# Side-chain changes in a minibinder directed at a Lactobacillaceae DUF1697 protein

## The starting design

The starting design was a three-helix minibinder of 76 residues, modelled against a DUF1697 domain-containing protein from Lactobacillaceae. All structures were computed, and the binding outcomes were inferred from them without any measurement.

Target sequence: MDYLLILRGINGGSYHPVKMATLRALLTAAGFVHVTSYANSGNLCFTSNQSQPACEQRIAAVLSNNFAFPINFGVFAKSAFLAELQQAPTWWDGQGNRQHMCLFKLQDYGEHDTWLHDHLAPIDQVAMTPHLIFWTVAATGNFQHSWYGQVWGTAFYRQTSTRSYRTTHKLWQLLQERTT

Starting binder sequence: MEFLDRLIDSFLDEAERILDEARDYDEFEARLQKLFDEKLRELKRRGPDKYEEYREEFSDAYNAFTAFWENRQDRR

Backbone model:
Amino acid sequence: MDYLLILRGINGGSYHPVKMATLRALLTAAGFVHVTSYANSGNLCFTSNQSQPACEQRIAAVLSNNFAFPINFGVFAKSAFLAELQQAPTWWDGQGNRQHMCLFKLQDYGEHDTWLHDHLAPIDQVAMTPHLIFWTVAATGNFQHSWYGQVWGTAFYRQTSTRSYRTTHKLWQLLQERTT
Amino acid sequence: MEFLDRLIDSFLDEAERILDEARDYDEFEARLQKLFDEKLRELKRRGPDKYEEYREEFSDAYNAFTAFWENRQDRR
Repeated sequence: MDYLLILRGINGGSYHPVKMATLRALLTAAGFVHVTSYANSGNLCFTSNQSQPACEQRIAAVLSNNFAFPINFGVFAKSAFLAELQQAPTWWDGQGNRQHMCLFKLQDYGEHDTWLHDHLAPIDQVAMTPHLIFWTVAATGNFQHSWYGQVWGTAFYRQTSTRSYRTTHKLWQLLQERTT
Repeated sequence: MEFLDRLIDSFLDEAERILDEARDYDEFEARLQKLFDEKLRELKRRGPDKYEEYREEFSDAYNAFTAFWENRQDRR
């Protein structure tokens, strides 16, 4: 099975540096095959015959054993990610002066969906799937007025990691291009 | 944590301004990095107990804003 690995909070502003070549080598040594990466924010594709929970457990061990800082992450089956991205709402389209985000629900994601839906600001548009949150903020200059700006420091925010519309679709393309 | 809320809000305001104003990626990245460093220095000074926790949050957001720059290029 093919999987997507999403890391949280690495390399940005040179904080918690993780070289992608080093991480690919560590995952390969741990028995994952066809390990590839895209961008420094920590987006990796890999193949394994193990279940999603088993892959998750092994990746947690790789990260904790090889980096001096904690790294939160999520592991997503290719089939689930591809199917859920196809459920993206029509307003999540990468167009206009709006910011289109995909938040990946990480390995420790709790029961936040109802709470998030109930606390949105009028300028937020949100739709959720089992593993993804499609989030559009309506206009430039509005992050501090959106609920996205208000969730910092919460368990919800720490249990998600944000990617742009463009990056999310690139990952979809890269997973589609894998041989199975 | 009223100071943390204000720090976060000012980062988001200023980062979004940089996103809107920068003429190319080199200007965007240089201004975003400077902003990130300034906010982390203030965080360390005023909230050292929260520094590592919120530094991770700022780093994730830094990455989100670089991706937002890419999204804006597709619009232009």

Helix 3 of the binder supplied most of the interface. It ran past the target's glycine-rich loop (Arg8 to Tyr15) and Trp152 toward the strands bearing Gln99, Met101 and Ser164. Helix 1 lay against target Phe143, Gln144 and Trp152, while helix 2 reached target Gly13.

Each variant was built on the best design so far, termed the baseline, and compared with it. Mutated positions always belong to the binder. Because mutations were made together, the explanations are inferences.

## The glycine-rich loop and its neighbours

Glu16 to Ala, Asn63 to Arg and Glu70 to Gln, compared with the starting design, were predicted to reduce affinity sharply. No reliable binding arrangement emerged. Glu16 had hydrogen-bonded to the backbone of target Phe143 and Asn63 to that of Ile10, whereas Glu70 had been peripheral. A long, charged arginine may have fitted poorly beside the loop.

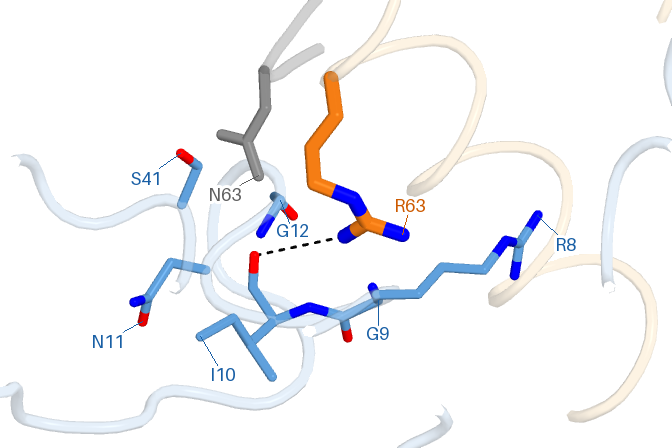
Binder Asn63 to Arg, with the old side chain in gray, the new in orange, and target Arg8 to Gly12 and Ser41 in blue. The close-ups each come from a single predicted structure, whose polar contacts are dashed; the description keeps to bonds found in a majority of the models.

Introduced into the starting design, Phe36 to Tyr, Arg55 to Glu and Ser59 to Ala produced a predicted gain in binding. Tyr36 in helix 2 stayed against target Gly13, and Glu55 and Ala59 in helix 3 stayed against Tyr15, although the serine's hydrogen bond to the Gly12 backbone disappeared. The binder also shifted, bringing its Leu19 onto target Phe143 and giving its Phe68 a backbone hydrogen bond to Gln99. The benefit may have come from this reseating. This variant became the baseline.

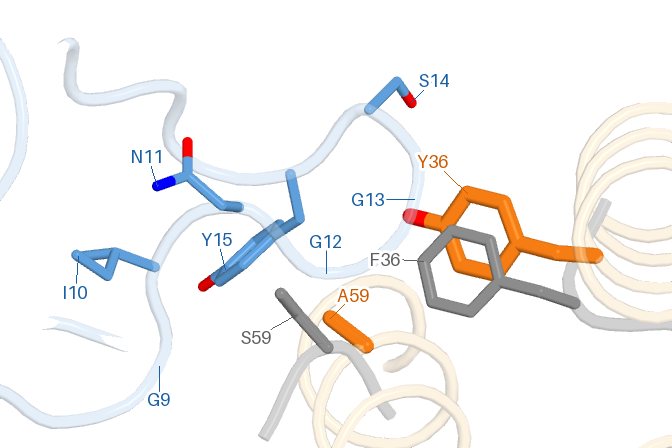
Binder Ser59 to Ala and Phe36 to Tyr beside target Gly9 to Tyr15.

The variant combining Ala59 to Phe, Asp60 to Glu and Ala61 to Lys was predicted to bind far less strongly, and it could not be placed with confidence. In the baseline, the alanines had rested on target Tyr15 and Trp152, with Asp60 between them forming a salt bridge to Arg8. Enlarging three consecutive residues plausibly crowded a close-fitting stretch of helix 3, even with the negative charge retained.

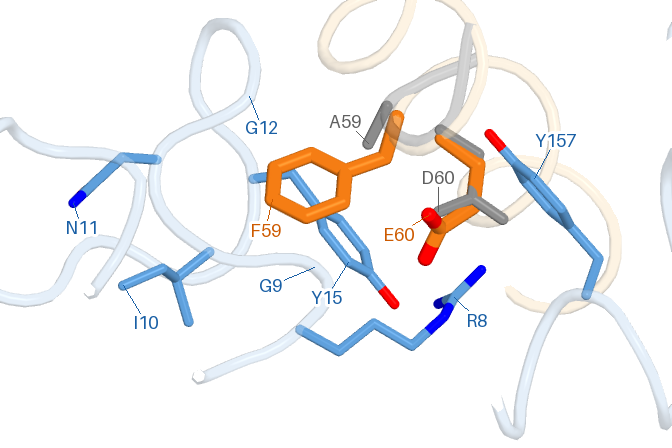
Binder Ala59 to Phe and Asp60 to Glu, laid onto the earlier pose, with target Arg8 to Gly12, Tyr15 and Tyr157.

## Around Phe143, Trp152 and Arg8

For Leu19 to Lys, Ala61 to Ile and Phe68 to Ile, the predicted effect on binding was neutral. Lys19 in helix 1 left target Phe143, and Ile61 gave up Trp152 for a glancing approach to Tyr148. Ile68 still covered Gln99, Met101 and Phe143, suggesting that an aliphatic group could serve on this largely nonpolar patch. Binder Ala64 also reached Phe143, perhaps offsetting the losses. The baseline was retained.

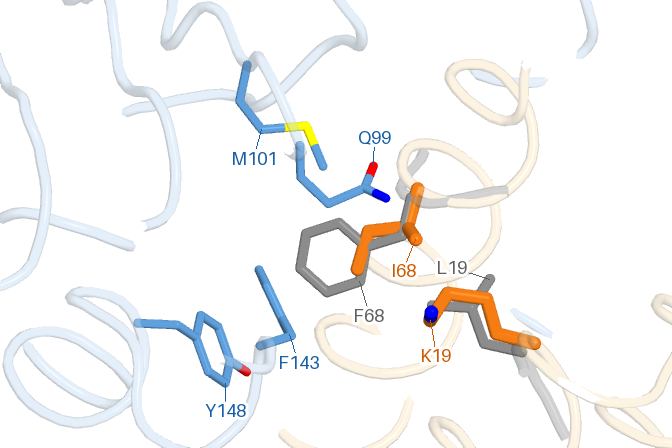
Binder Phe68 to Ile and Leu19 to Lys with target Gln99, Met101, Phe143 and Tyr148.

After Asp60 to Ala, Ala61 to Arg and Phe65 to Tyr, the modelled binder held the target more loosely than the baseline did. Arg61 and Tyr65 kept their predecessors' partners, target Trp152 and Phe143. Ala60, however, could not pair with Arg8 and only grazed Tyr157. The missing salt bridge was the likeliest cause, though the added positive charge may have contributed.

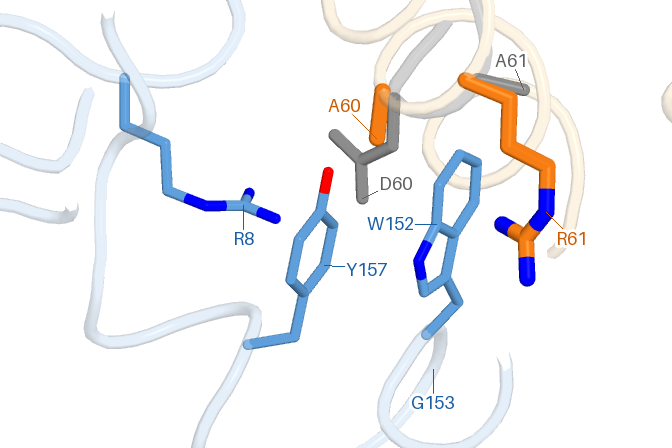
Binder Asp60 to Ala and Ala61 to Arg with target Arg8, Trp152, Gly153 and Tyr157.

In essence, Glu57 to Leu, Tyr62 to Phe and Asn63 to Leu boosted predicted binding. Glu57 and Asn63 had made only marginal contacts in the baseline, whereas Leu57 settled on target Trp152 and Leu63 on Gly9 and Gly12. Phe62 remained over Gly12 and Gly13. Glycines leave the backbone exposed, so nonpolar groups can lie close against it, and leucine likewise suits a tryptophan ring. Binder Tyr36 and Glu16 also gained hydrogen bonds to the backbone at target Gly12 and Gly141, respectively. All three mutations were carried forward.

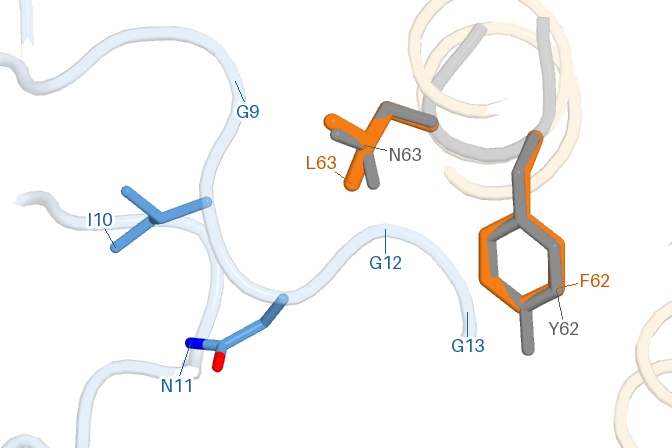
Binder Asn63 to Leu and Tyr62 to Phe against target Gly9 to Gly13.

## The helix 1 flank and the end of helix 3

Leu12 to Gln, Asn71 to Leu and Asp74 to Ser were predicted to reduce affinity greatly relative to the new baseline. Asn71 had hydrogen-bonded to target Gln99 and the His100 backbone, which leucine's side chain could not do, although it stayed near Gln99 and Ser164. The polar Gln12 moved from Gln144 and Trp152 to Phe143. Either change could have been costly, while position 74 had scarcely been engaged.

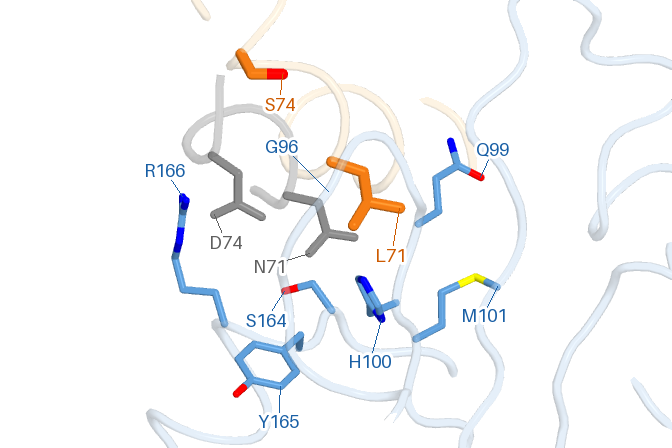
Binder Asn71 to Leu and Asp74 to Ser with target Gly96, Gln99 to Met101 and Ser164 to Arg166.

Placed in the baseline, Glu16 to Leu, Asp60 to Phe and Gln73 to Ile produced a large predicted loss in binding. Phe60 lay against target Arg8, Gly9 and Tyr157 but offered no charge to balance the arginine. Leu16 kept Phe143 while forfeiting hydrogen bonds to the Gly141 and Asn142 backbone. Position 73 only brushed Arg166, before and after.

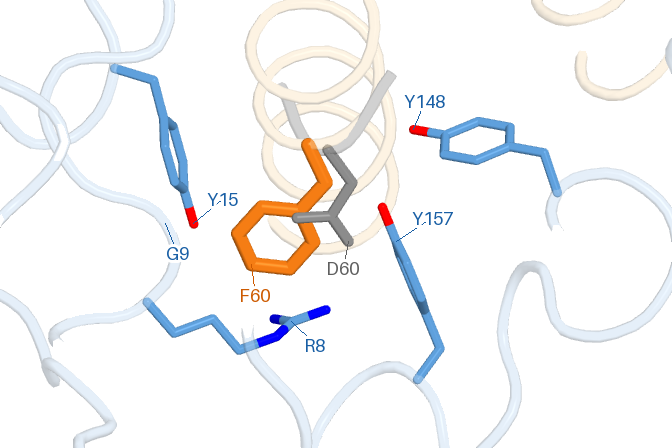
Binder Asp60 to Phe with target Arg8, Gly9, Tyr15, Tyr148 and Tyr157.

The variant with Leu12 to Ile, Glu16 to Leu and Trp69 to Phe was expected to bind more strongly. Ile12 preserved contact with target Gln144 and Trp152, Leu16 had no persistent partner, and position 69 remained off the interface. Binder Ala67 newly met target Ser164, but the contacts did not really explain the gain. The result did suggest that Glu16's hydrogen bonds were dispensable, pointing to Phe60 as the main liability in the preceding variant. This design became the baseline.

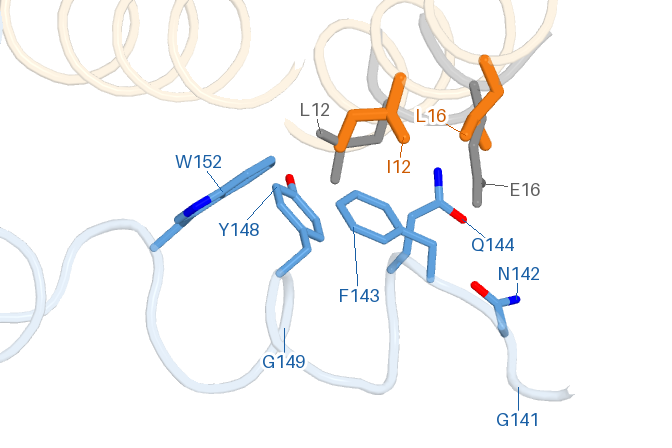
Binder Leu12 to Ile and Glu16 to Leu with target Gly141 to Gln144, Tyr148, Gly149 and Trp152.

## The alanines of helix 3

For Ala22 to Ser, Arg41 to Ala and Ala67 to His, the computed effect on binding was unfavorable. Positions 22 and 41 stayed clear of the target. His67 traded alanine's contact with target Ser164 for Met101, Thr162 and Arg163, including a hydrogen bond to the Thr162 backbone. Binder Asn71, one turn along, lost its bond to the Tyr165 backbone, so the larger ring may have disturbed its neighbour.

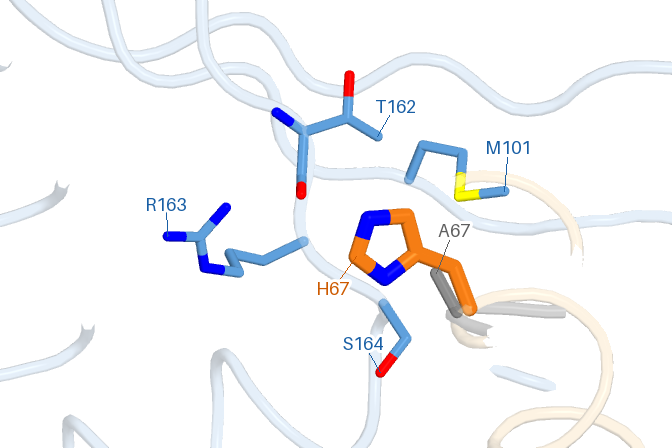
Binder Ala67 to His with target Met101 and Thr162 to Ser164.

Following Asp9 to Tyr, Glu55 to His and Ala64 to Met, the binder was expected to hold on about as tightly as the baseline. Tyr9 made fuller contact with target Gln144, and His55 stayed on Tyr15. Met64 extended beyond Trp152 to Phe143 and Tyr148, an aromatic cluster suited to its flexible, nonpolar chain. Binder Ile12 and Asp13 lost their hold on the target, possibly cancelling any benefit. The variant was not adopted.

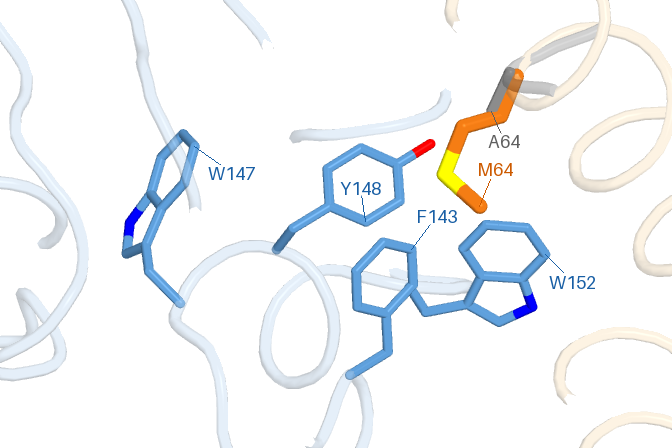
Binder Ala64 to Met among target Phe143, Trp147, Tyr148 and Trp152.

Asp5 to Glu, Leu19 to Val and Ala64 to Met essentially left predicted binding as it was. Positions 5 and 19 had little or no contact with either side chain. Met64 again reached target Phe143, Tyr148 and Trp152, this time without losses elsewhere. The cluster evidently had room for methionine, but filling it brought no apparent advantage, and Ala64 was kept.

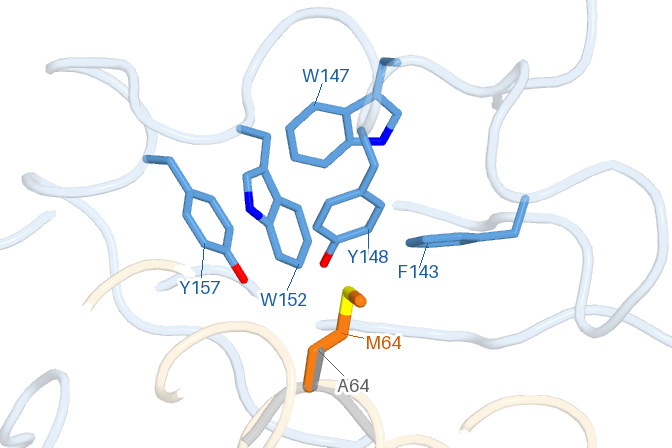
Binder Ala64 to Met with target Phe143, Trp147, Tyr148, Trp152 and Tyr157.

## The arginines, the strands and the loop

Glu56 to Ser, Asp60 to Ser and Phe62 to Asn were predicted to lower affinity far below that of the baseline. The modelling yielded no dependable complex. Glu56 had formed salt bridges with target Arg8 and Arg158, and Asp60 with Arg8. Short, neutral serines could replace neither, and asparagine lacked the flat ring that had covered Gly12 and Gly13.

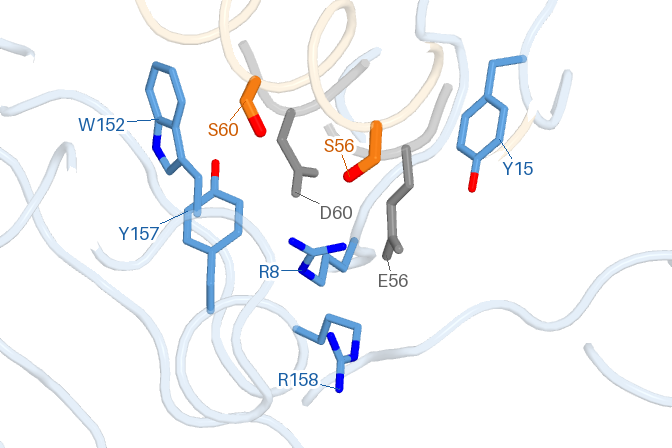
Binder Asp60 to Ser and Glu56 to Ser with target Arg8, Tyr15, Trp152, Tyr157 and Arg158.

Added to the baseline, Ile8 to Met, Phe68 to Trp and Asn71 to Leu caused a steep loss in computed binding. Met8 newly reached target Trp152, and Trp68 left Gln99 and Met101 for Ser146, Trp147 and Tyr148 while keeping Phe143. Leu71 made nonpolar contacts in place of hydrogen bonds to Gln99, His100 and Tyr165. Binder Glu56 also lost its salt bridge to target Arg8, suggesting that the bulkier end of helix 3 unsettled the wider interface.

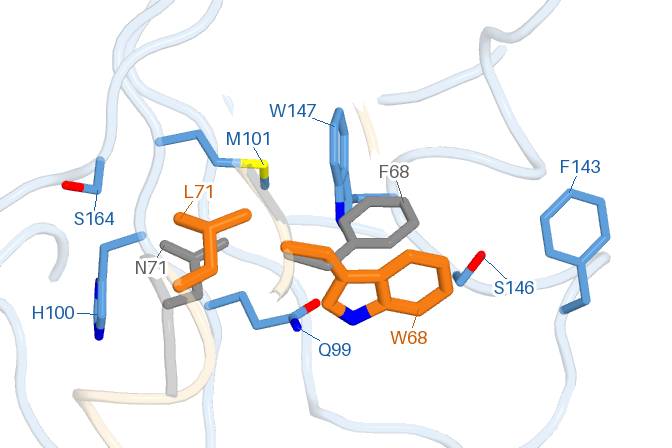
Binder Asn71 to Leu and Phe68 to Trp, with the old binder laid onto the new pose, near target Gln99 to Met101, Phe143, Ser146, Trp147 and Ser164.

The variant bearing Tyr36 to Phe, Leu63 to Met and Phe65 to Met was predicted to bind less strongly. Without its hydroxyl, residue 36 lost the hydrogen bond to the target Gly12 backbone, along with contact with Ser14. Met63 kept Gly9 and Gly12, but Met65 only skimmed Phe143. The missing hydroxyl and the weakened aromatic contact were both plausible causes.

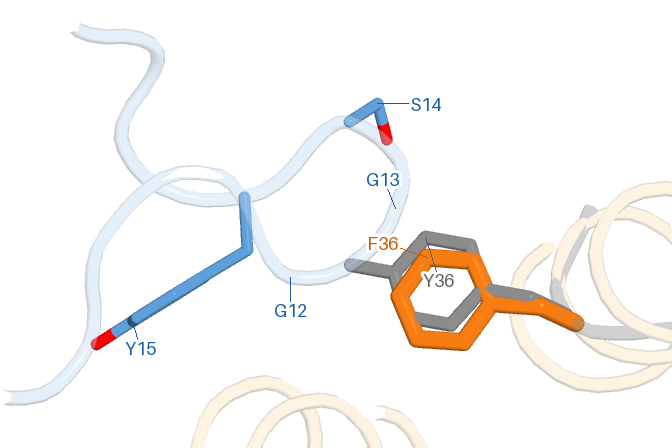
Binder Tyr36 to Phe beside target Gly12 to Tyr15.

For Gln33 to Leu, Glu56 to Ile and Phe68 to Ser, the predicted effect was strongly unfavorable. Leu33 remained on target Gly13, but Ile56 disengaged, giving up Tyr15 and the salt bridges to Arg8 and Arg158. Ser68 hydrogen-bonded to Gln99 and still touched Phe143, yet no longer reached Met101. That bond apparently could not compensate for the lost charge pairing and nonpolar cover.

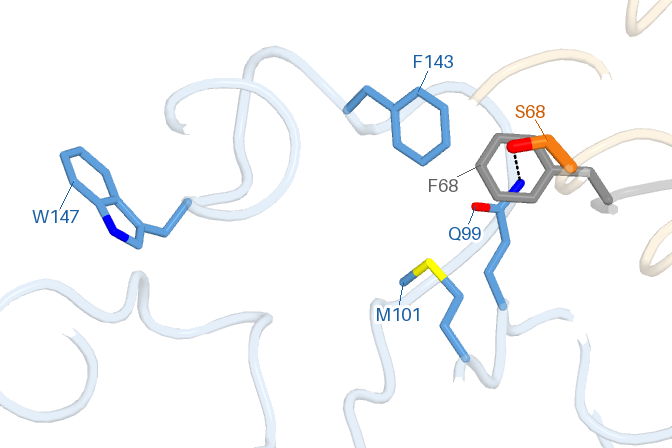
Binder Phe68 to Ser with target Gln99, Met101, Phe143 and Trp147.

With Leu19 to Gln, Ala59 to Val and Phe62 to Leu, the binder was modelled as holding on much more loosely. Position 19 stayed marginal, and Val59 still met target Tyr15. Leu62 kept only Gly12, and binder Gln33 and Tyr36 also lost contact with Gly13. A branched residue at 59, or the missing ring at 62, may have spoiled the fit against the loop.

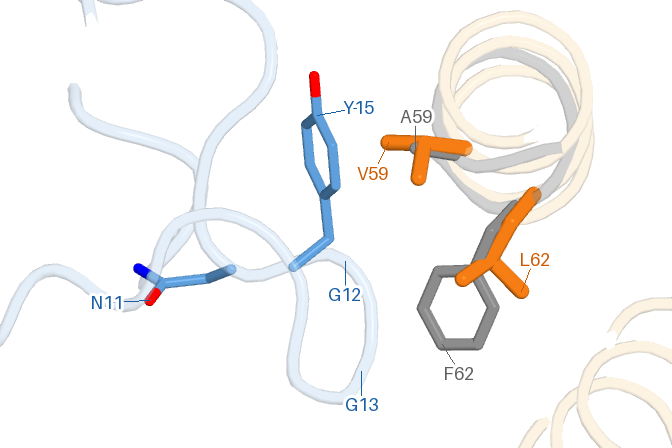
Binder Phe62 to Leu and Ala59 to Val with target Asn11 to Gly13 and Tyr15.

The net result of Leu63 to Tyr, Phe68 to Asn and Glu70 to Lys was a severe drop in predicted binding. No trustworthy placement was obtained. Tyrosine may have been too large for leucine's place on target Gly9 and Gly12, and asparagine too polar for Met101 and Phe143. Lysine also reversed the charge of Glu70, which had hydrogen-bonded to Ser164 and Thr167.

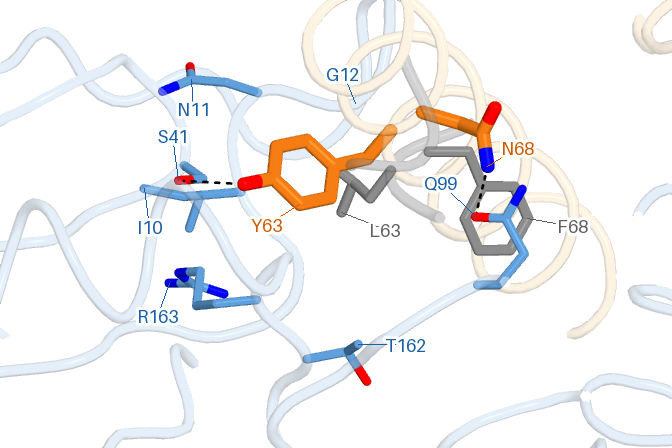
Binder Phe68 to Asn and Leu63 to Tyr with target Ile10 to Gly12, Ser41, Gln99, Thr162 and Arg163.

## The resulting interface

The best design was the baseline established by Leu12 to Ile, Glu16 to Leu and Trp69 to Phe. It also carried Tyr36, Glu55, Leu57, Ala59, Phe62 and Leu63 from the earlier gains. It was predicted to bind far better than the starting design, and its interface was modelled with confidence.

Final binder sequence: MEFLDRLIDSFIDEALRILDEARDYDEFEARLQKLYDEKLRELKRRGPDKYEEYEELFADAFLAFTAFFENRQDRR

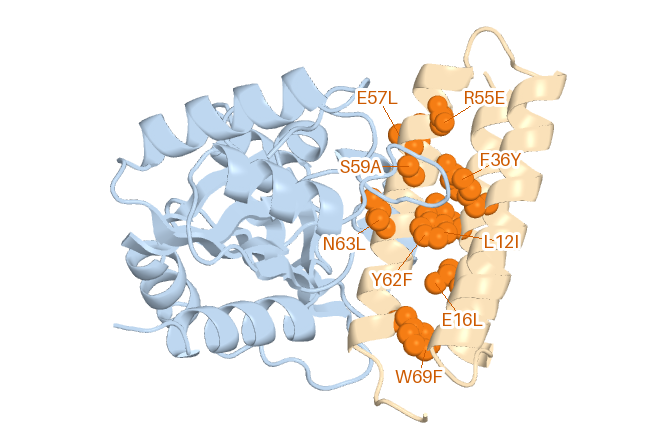
The whole final complex, with the target in pale blue, the binder in pale orange and side chains differing from the start as orange spheres.

The predictions favored a binder anchored by helix 3, with acidic residues at 56 and 60 facing target Arg8 and Arg158. On the glycine-rich loop, they favored a small Ala59, an aromatic ring at 62, leucine at 63 and the hydroxyl of Tyr36. Nonpolar residues at 12, 57 and 64 suited target Trp152, and a ring at 65 suited Phe143. At the strands, the preferred arrangement was a small Ala67, phenylalanine or isoleucine at 68, and hydrogen-bonding side chains at 70 and 71.

The models disfavored combinations that removed either acid, enlarged residues 59, 63 or 67, placed tryptophan or a small polar group at 68, or exchanged Asn71 for leucine. Added contacts alone did not raise predicted affinity, particularly when they displaced a salt bridge or a hydrogen bond to the target's backbone.